# Redesigning a minibinder against a Rhizobium/Agrobacterium toxin

Target sequence: MKRLIVSPRAARDIDGIFDYTEEQWGLDQAITYTLGLKSSLQEICEGGRRGRKIPQLTKAYLIVTYQSHYLVYRETRQAIVLIRILHQRMNIGRHL

Starting binder sequence: MSIKEELKEAVEEVRKEKGKGGVELKVEVKSKEEIKIKAKAVDPNAEPGIVLNDFGDPNAIRMLSNMSDEEIDEMLSILEKQLKRAMRQ

Predicted complex (target, then binder):
Amino acid sequence: MKRLIVSPRAARDIDGIFDYTEEQWGLDQAITYTLGLKSSLQEICEGGRRGRKIPQLTKAYLIVTYQSHYLVYRETRQAIVLIRILHQRMNIGRHL
Amino acid sequence: MSIKEELKEAVEEVRKEKGKGGVELKVEVKSKEEIKIKAKAVDPNAEPGIVLNDFGDPNAIRMLSNMSDEEIDEMLSILEKQLKRAMRQ
């Protein structure tokens, strides 16, 4: 099972998603949505799920979709490194 | 003293003793008003960022290596928010 490392930028993304979801739909929904993000990341760390490559980028990033967001990460031998969490309407290349 | 200030002191104490490098924090929520913080130095080549085994877990492990003072301050503010959310439950 690989460690999950949340980059500084991804930590900001998670915090913003929590706050936005809480503002729009309340605390219970923010908690539920964030737990779902965690579950998806945990599956990736356990090797139960693997993202698709982003062929337009020079870096070896992988993408998994969770509901309205893309989880953008890279993989090392020891870790899953979460780079960004981007809303599906955002252009991935512009926000990396 | 605020949670953020306690976290900052723990980071600074490790750095004073072991030099500038990565610091791993382990935080345990004891009550609505009390946390316990353990800090230790980690490999200076460790990947920068937050190490989480369970997202939103008050015992989340953190690494602060290779971050600017501004990034560290911001990450401690985010960690403080996460701990306060956990303490509300």

The target was a toxin from the Rhizobium/Agrobacterium group, and the binder was an 89-residue miniprotein. The site ran from the target's N-terminal strand (R3 to V6) into the following helix, which presented P8, A11, R12, D15, F18 and D19. The binder's third strand paired with the target strand through I50 and L52, while its second helix lay against the target helix.

All structures and changes in binding described here were predicted by computer, and none was measured in the lab. Each variant was made from the best design so far, the incumbent, and compared with it.

## A60S and M75Q

Binder A60, on the fourth strand, had no steady target contact, while M75, on the second helix, packed against target P8 and A11. Together, A60S and M75Q were predicted to leave the design a stronger binder, and both were carried forward.

Q75 still touched target P8 and now hydrogen-bonded to its backbone; S60 made no contact. Binder P48 and I50 gained packing against target P8 and V6, respectively, although binder I78 lost target A11. The hydrogen bond may have helped seat the helix, but neither change was tested alone.

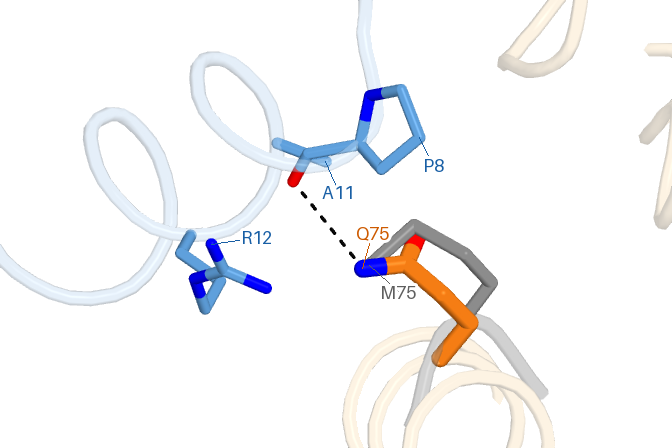
M75Q beside target P8, A11 and R12, with the old side chain in gray, the new one in orange and target residues in blue. Each close-up shows one of several predicted models, with close polar atoms joined by dashes; a bond that most other predictions lack is treated as absent in the text.

## P48M

Binder P48, in the loop before the third strand, rested against target P8. Against the target, the P48M form was predicted to perform worse than the incumbent.

M48 only grazed target I5, and binder L52 lost its backbone hydrogen bond to target L4. Proline's rigidity probably helped hold the adjoining strand in position for pairing.

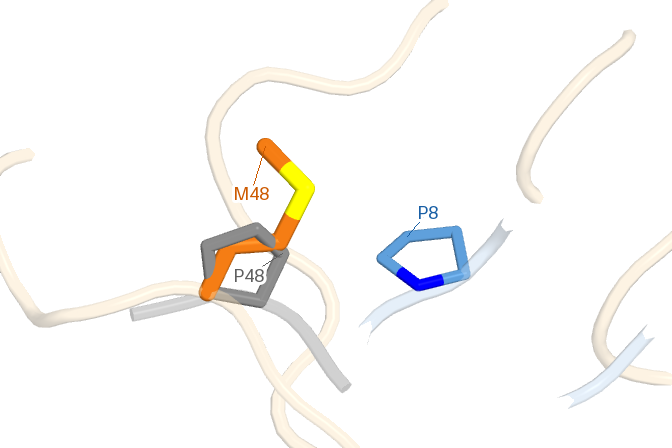
P48M beside target P8.

## G49D and L52F

Binder loop residue G49 lightly brushed target I5 through P8, while L52 both packed against target L4 and bonded to its backbone. The G49D/L52F variant was predicted to bind the target far worse.

F52 reached target L4, V6, I14 and K38 but lacked the backbone bond, and D49 scarcely met target I5. Binder E47, P48 and F55 lost their packing against target I5, P8 and Q42, respectively. Either change could have disturbed the strand pairing, for which wider side-chain contact apparently did not compensate.

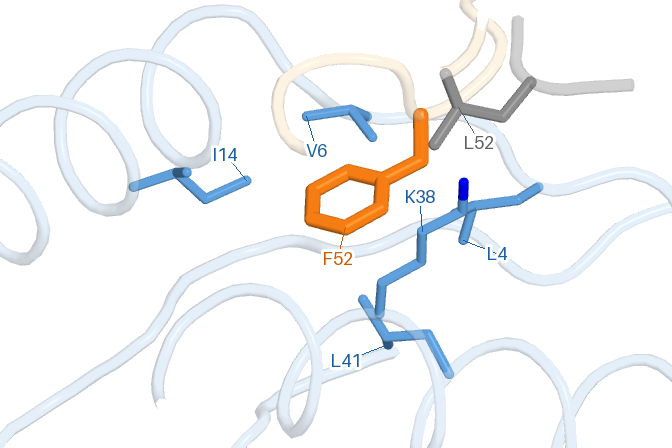
L52F among target L4, V6, I14, K38 and L41.

## K8R, K26N, Q75M and S77T

Binder K8 (first helix), K26 (first strand) and S77 (second helix) had no regular target partner, whereas Q75 hydrogen-bonded to target P8. The changes K8R, K26N, Q75M and S77T left a weaker binder in the prediction.

M75 packed against target P8 and A11 without the hydrogen bond, and the other new residues made no contact. Binder E47 and I78 gained target V81 and A11, respectively, but binder I50 lost its packing against target V6. The result supported a preference for glutamine at position 75 without isolating it.

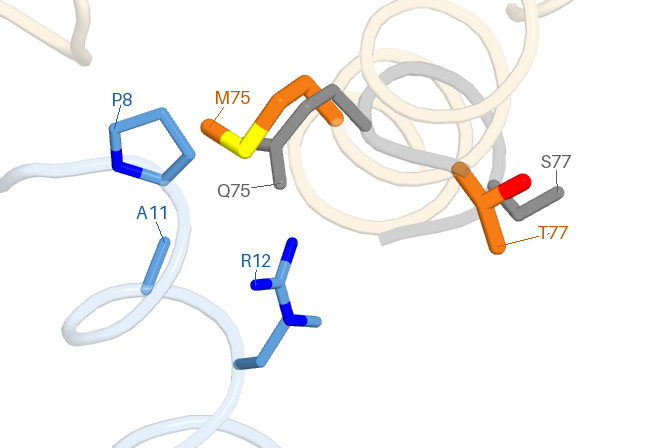
Q75M and S77T with target P8, A11 and R12.

## G56Y, E74Q, Q75W and I78N

Binder loop residue G56 had no steady contact. On the second helix, E74 formed a salt bridge with target R12, Q75 bonded to target P8, and I78 lay against target R12 and D15. The form carrying G56Y, E74Q, Q75W and I78N was computed to perform far worse than the incumbent.

It could not be placed reliably on the target, so its contacts were unknown. Removing a charge, a hydrogen-bonding amide and a hydrophobic side chain together plausibly undid the helix's binding face.

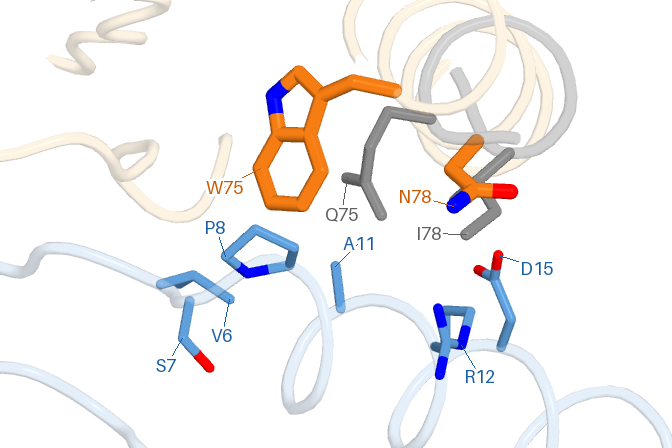
Q75W and I78N with target V6, S7, P8, A11, R12 and D15.

## P48W and I50W

Binder P48 touched target P8, and I50 met target V6 through both its side chain and a backbone hydrogen bond. The P48W/I50W variant bound the target worse in the prediction.

W48 lay against target S7 and P8, while W50 kept the interactions with target V6 and added A11. Binder E47 lost its packing against target I5. The large rings may have fitted poorly, or the loop may again have missed its proline.

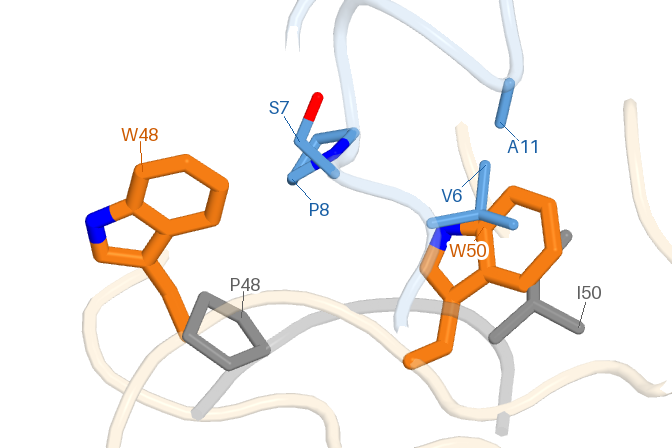
P48W and I50W with target V6, S7, P8 and A11.

## I50P

Binder I50 sat in the paired strand, backbone to backbone with target V6. I50P was predicted to leave a far weaker binder.

No dependable arrangement of the complex emerged. Proline lacks an amide hydrogen and fits poorly within strands, so it probably disrupted the pairing.

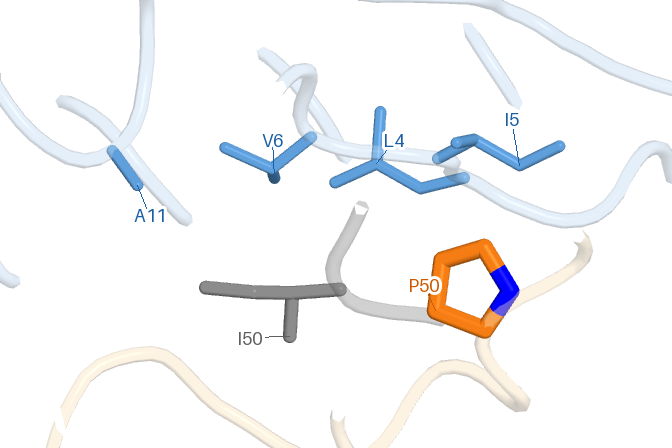
I50P laid onto the earlier design's pose, with target L4, I5, V6 and A11.

## I50Y and I78M

Binder I50 contacted target V6, and I78 contacted target R12 and D15. Against the target, the modelled I50Y/I78M form performed far worse than the incumbent.

Y50 kept the backbone bond and packed against target V6 and A11, while M78 retained its predecessor's partners. These contacts did not explain so large a loss. A preference for compact, branched isoleucine at either position remained a possibility.

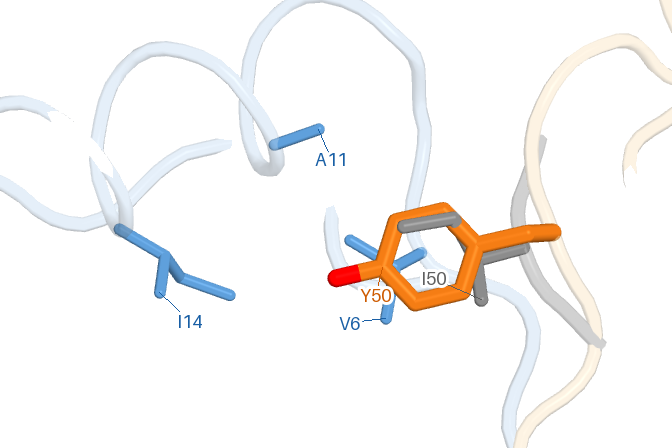
I50Y with target V6, A11 and I14.

## I61R

Binder I61, on the fourth strand, made no lasting contact with the target. The I61R variant was predicted to bind better and became the incumbent.

R61 made no lasting contact either. The gain belonged to this single change, but the contacts offered no reason for it.

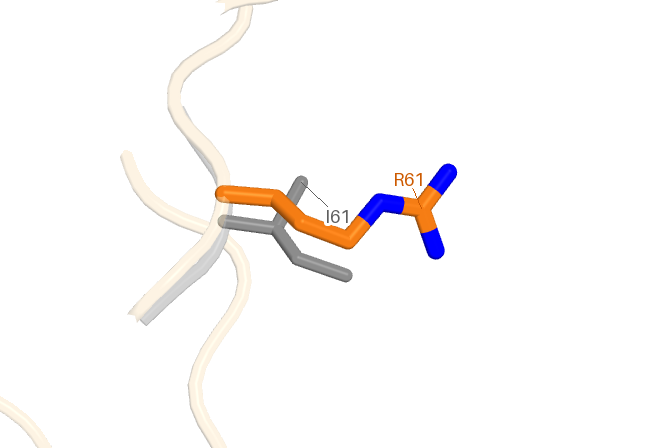
I61R, with no target residue near enough to be drawn.

## E47M, E71D, I78R and K81L

Binder loop residue E47 touched target I5 and formed a salt bridge with target R74. On the second helix, E71 had no partner, I78 lay against target R12 and D15, and K81 paired with the charges of target D15 and D19. Together, E47M, E71D, I78R and K81L left a binder expected to be far weaker.

Its position on the target was uncertain. Likely contributors were the removal of salt bridges and the introduction of a positive charge beside target R12.

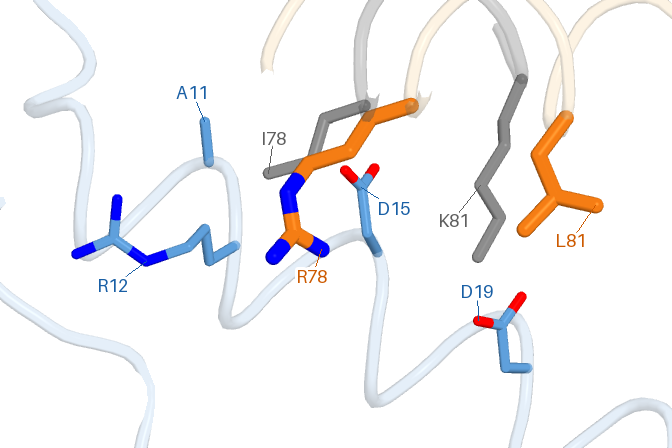
I78R and K81L with target A11, R12, D15 and D19.

## L64V and S65I

Binder L64 and S65, on the fourth strand, had no steady target contacts. The L64V/S65I form was predicted to outperform the incumbent and replaced it.

Neither new side chain engaged the target, but binder F55 gained a backbone hydrogen bond to target K38, and binder I78 regained target A11. Meanwhile, binder I50 lost its packing against target V6, binder R85 lost its salt bridge to target D15, and binder R62 approached the like-charged target R3. The changes may have acted indirectly, by adjusting how the binder sat.

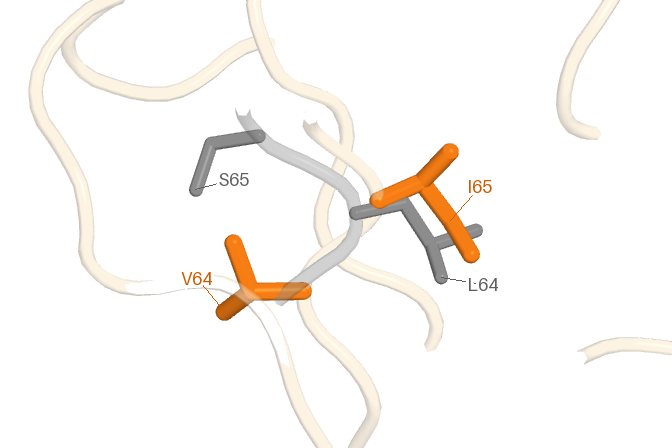
L64V and S65I, with the old binder laid onto the new pose and no target residue near enough to be drawn.

## A86K

Binder A86, near the end of the second helix, had no regular target partner. The A86K variant was computed to bind the target worse.

K86 also had no partner. Binder R85 recovered its salt bridge to target D15, but binder F55 lost its packing against target M1 and its hydrogen bond to target K38. This exchange suggested that the seating of F55 mattered more than that salt bridge.

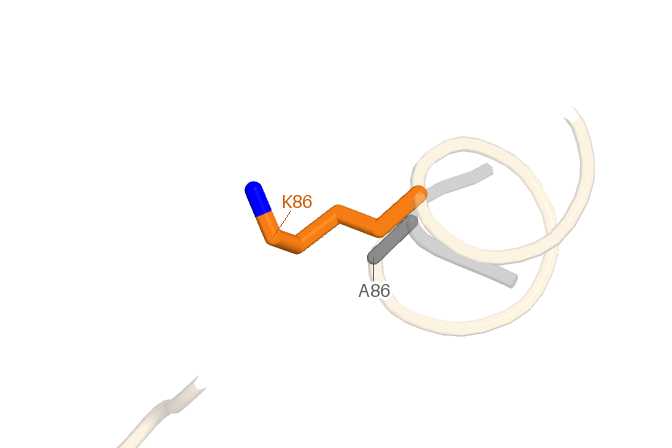
A86K, with no target residue within drawing range.

## F55L and I78R

Binder F55 reached from a loop into a pocket lined by target M1, L4, K38, L41, Q42 and C45, while I78 covered target A11, R12 and D15. F55L and I78R left the design a far weaker binder by prediction.

No trustworthy pose was obtained. Leucine may have underfilled the pocket, and arginine may have been repelled by target R12; their effects could not be separated.

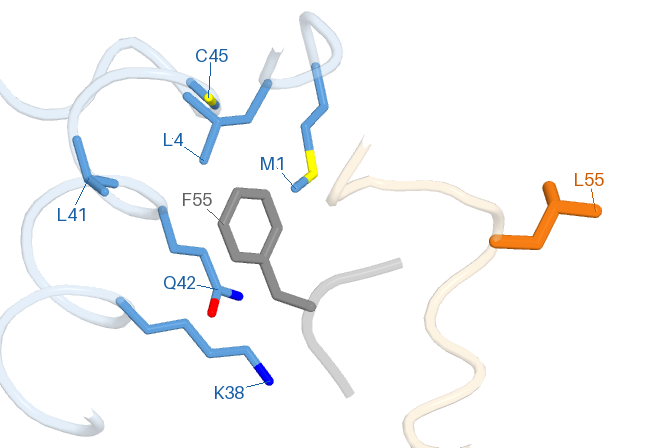
F55L laid onto the earlier design's pose, among target M1, L4, K38, L41, Q42 and C45.

## S68P, D69E, L83I and A86K

Binder S68 lay in the loop before the second helix, and D69, L83 and A86 lay within that helix, all without steady target contact. The form with S68P, D69E, L83I and A86K was predicted to perform better than the incumbent, and all four changes were kept.

The new residues also stayed off the target, but binder R62 was no longer close to target R3. Relief of that repulsion, or a loop stiffened by proline, might have contributed. A86K had been unfavorable alone, so its effect was presumably outweighed or altered by its companions.

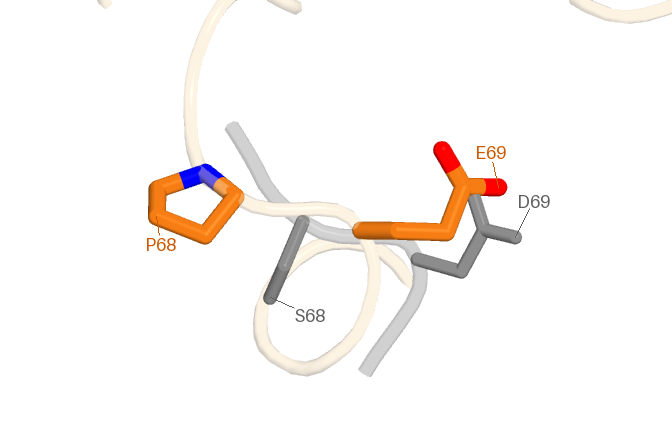
S68P and D69E, with no target residue close enough to show.

## R85F

Binder R85, late in the second helix, leaned against target F18. The R85F variant was predicted to bind about as well as the incumbent and was not adopted.

F85 touched target I31 instead, apparently trading one peripheral contact for another of similar worth.

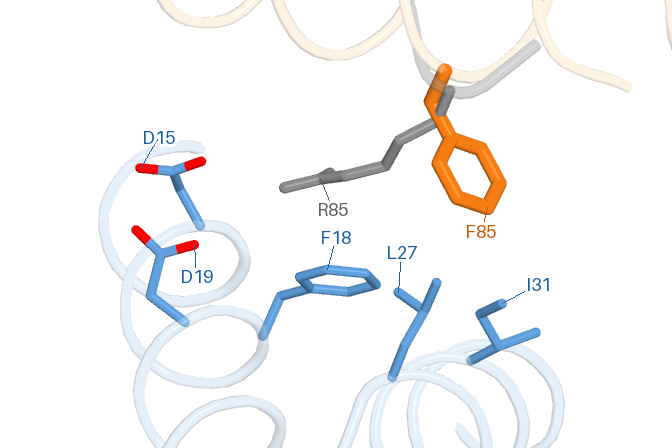
R85F with target D15, F18, D19, L27 and I31.

## N53D

Binder N53, in the loop after the third strand, only skimmed target R3. N53D left an equally good binder in the prediction, and the incumbent stayed.

D53 packed against target R3, but no salt bridge appeared despite their opposite charges. The closer contact seemed to add little.

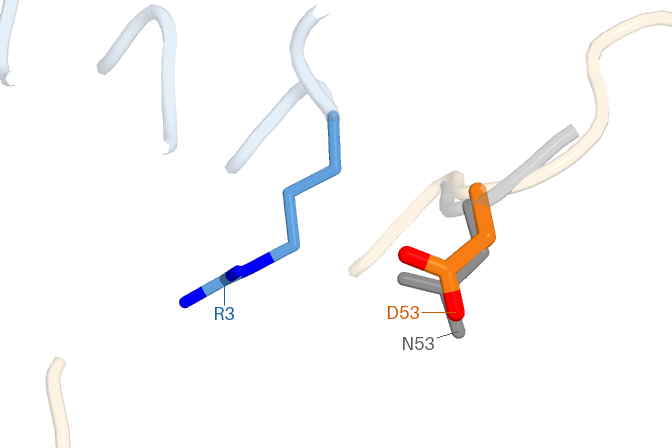
N53D beside target R3.

## L52K and R85K

Binder L52 paired with and packed against target L4, while R85 touched target F18. The L52K/R85K variant was predicted to bind the target far worse.

The complex was too uncertain for contacts to be assigned. Since position 85 had tolerated phenylalanine, the likelier cause was the charged lysine at position 52, facing a hydrophobic part of the target, although it was not tested alone.

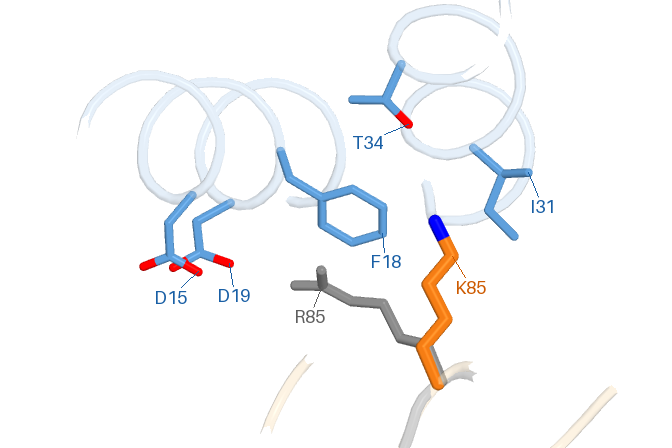
R85K laid onto the earlier design's pose, with target D15, F18, D19, I31 and T34.

## The final design

The best design carried A60S, I61R, L64V, S65I, S68P, D69E, M75Q, L83I and A86K. It was predicted to bind far better than the starting design, with a confidently modelled interface. Of the changed residues, only Q75 steadily touched the target.

Final binder sequence: MSIKEELKEAVEEVRKEKGKGGVELKVEVKSKEEIKIKAKAVDPNAEPGIVLNDFGDPNSRRMVINMPEEEIDEQLSILEKQIKRKMRQ

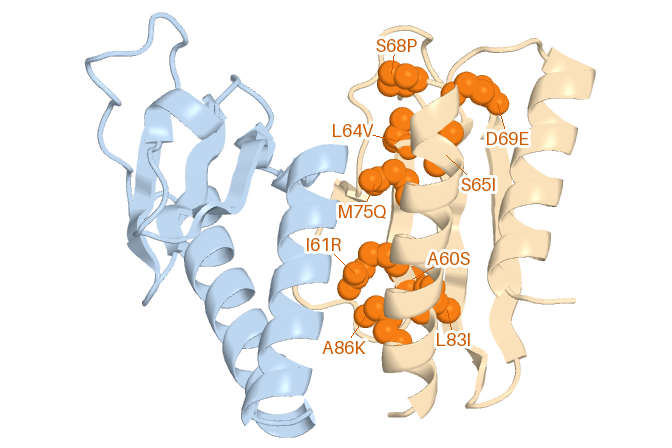
The final complex, with the target in pale blue, the binder in pale orange and side chains that differ from the start as orange spheres.

## What this target wants from a binder

The predictions favored a strand paired with target V6 and L4 through binder I50 and L52, with aliphatic side chains at both positions. On one side of that strand, binder P48 rested on target P8 and the acidic E47 met target R74. On the other, the aromatic binder F55 occupied the pocket between the target's N-terminus and its K38 to C45 helix.

Along the target's first helix, they favored binder M67 and a hydrogen-bonding Q75 at target P8, an acidic E74 at target R12, a hydrophobic I78 over target A11, R12 and D15, and a basic K81 at target D15 and D19. Binder positions 53 and 85 each tolerated a substitution, and positions outside the interface proved worth varying.

The predictions disfavored proline at binder position 50 and methionine in place of P48. On the less direct evidence of combined changes, they also disfavored aromatic rings at 50 or 52, a charge at 52, a smaller side chain at 55, polar or basic residues at 78, and removal of the salt bridges made by binder E47, E74 and K81.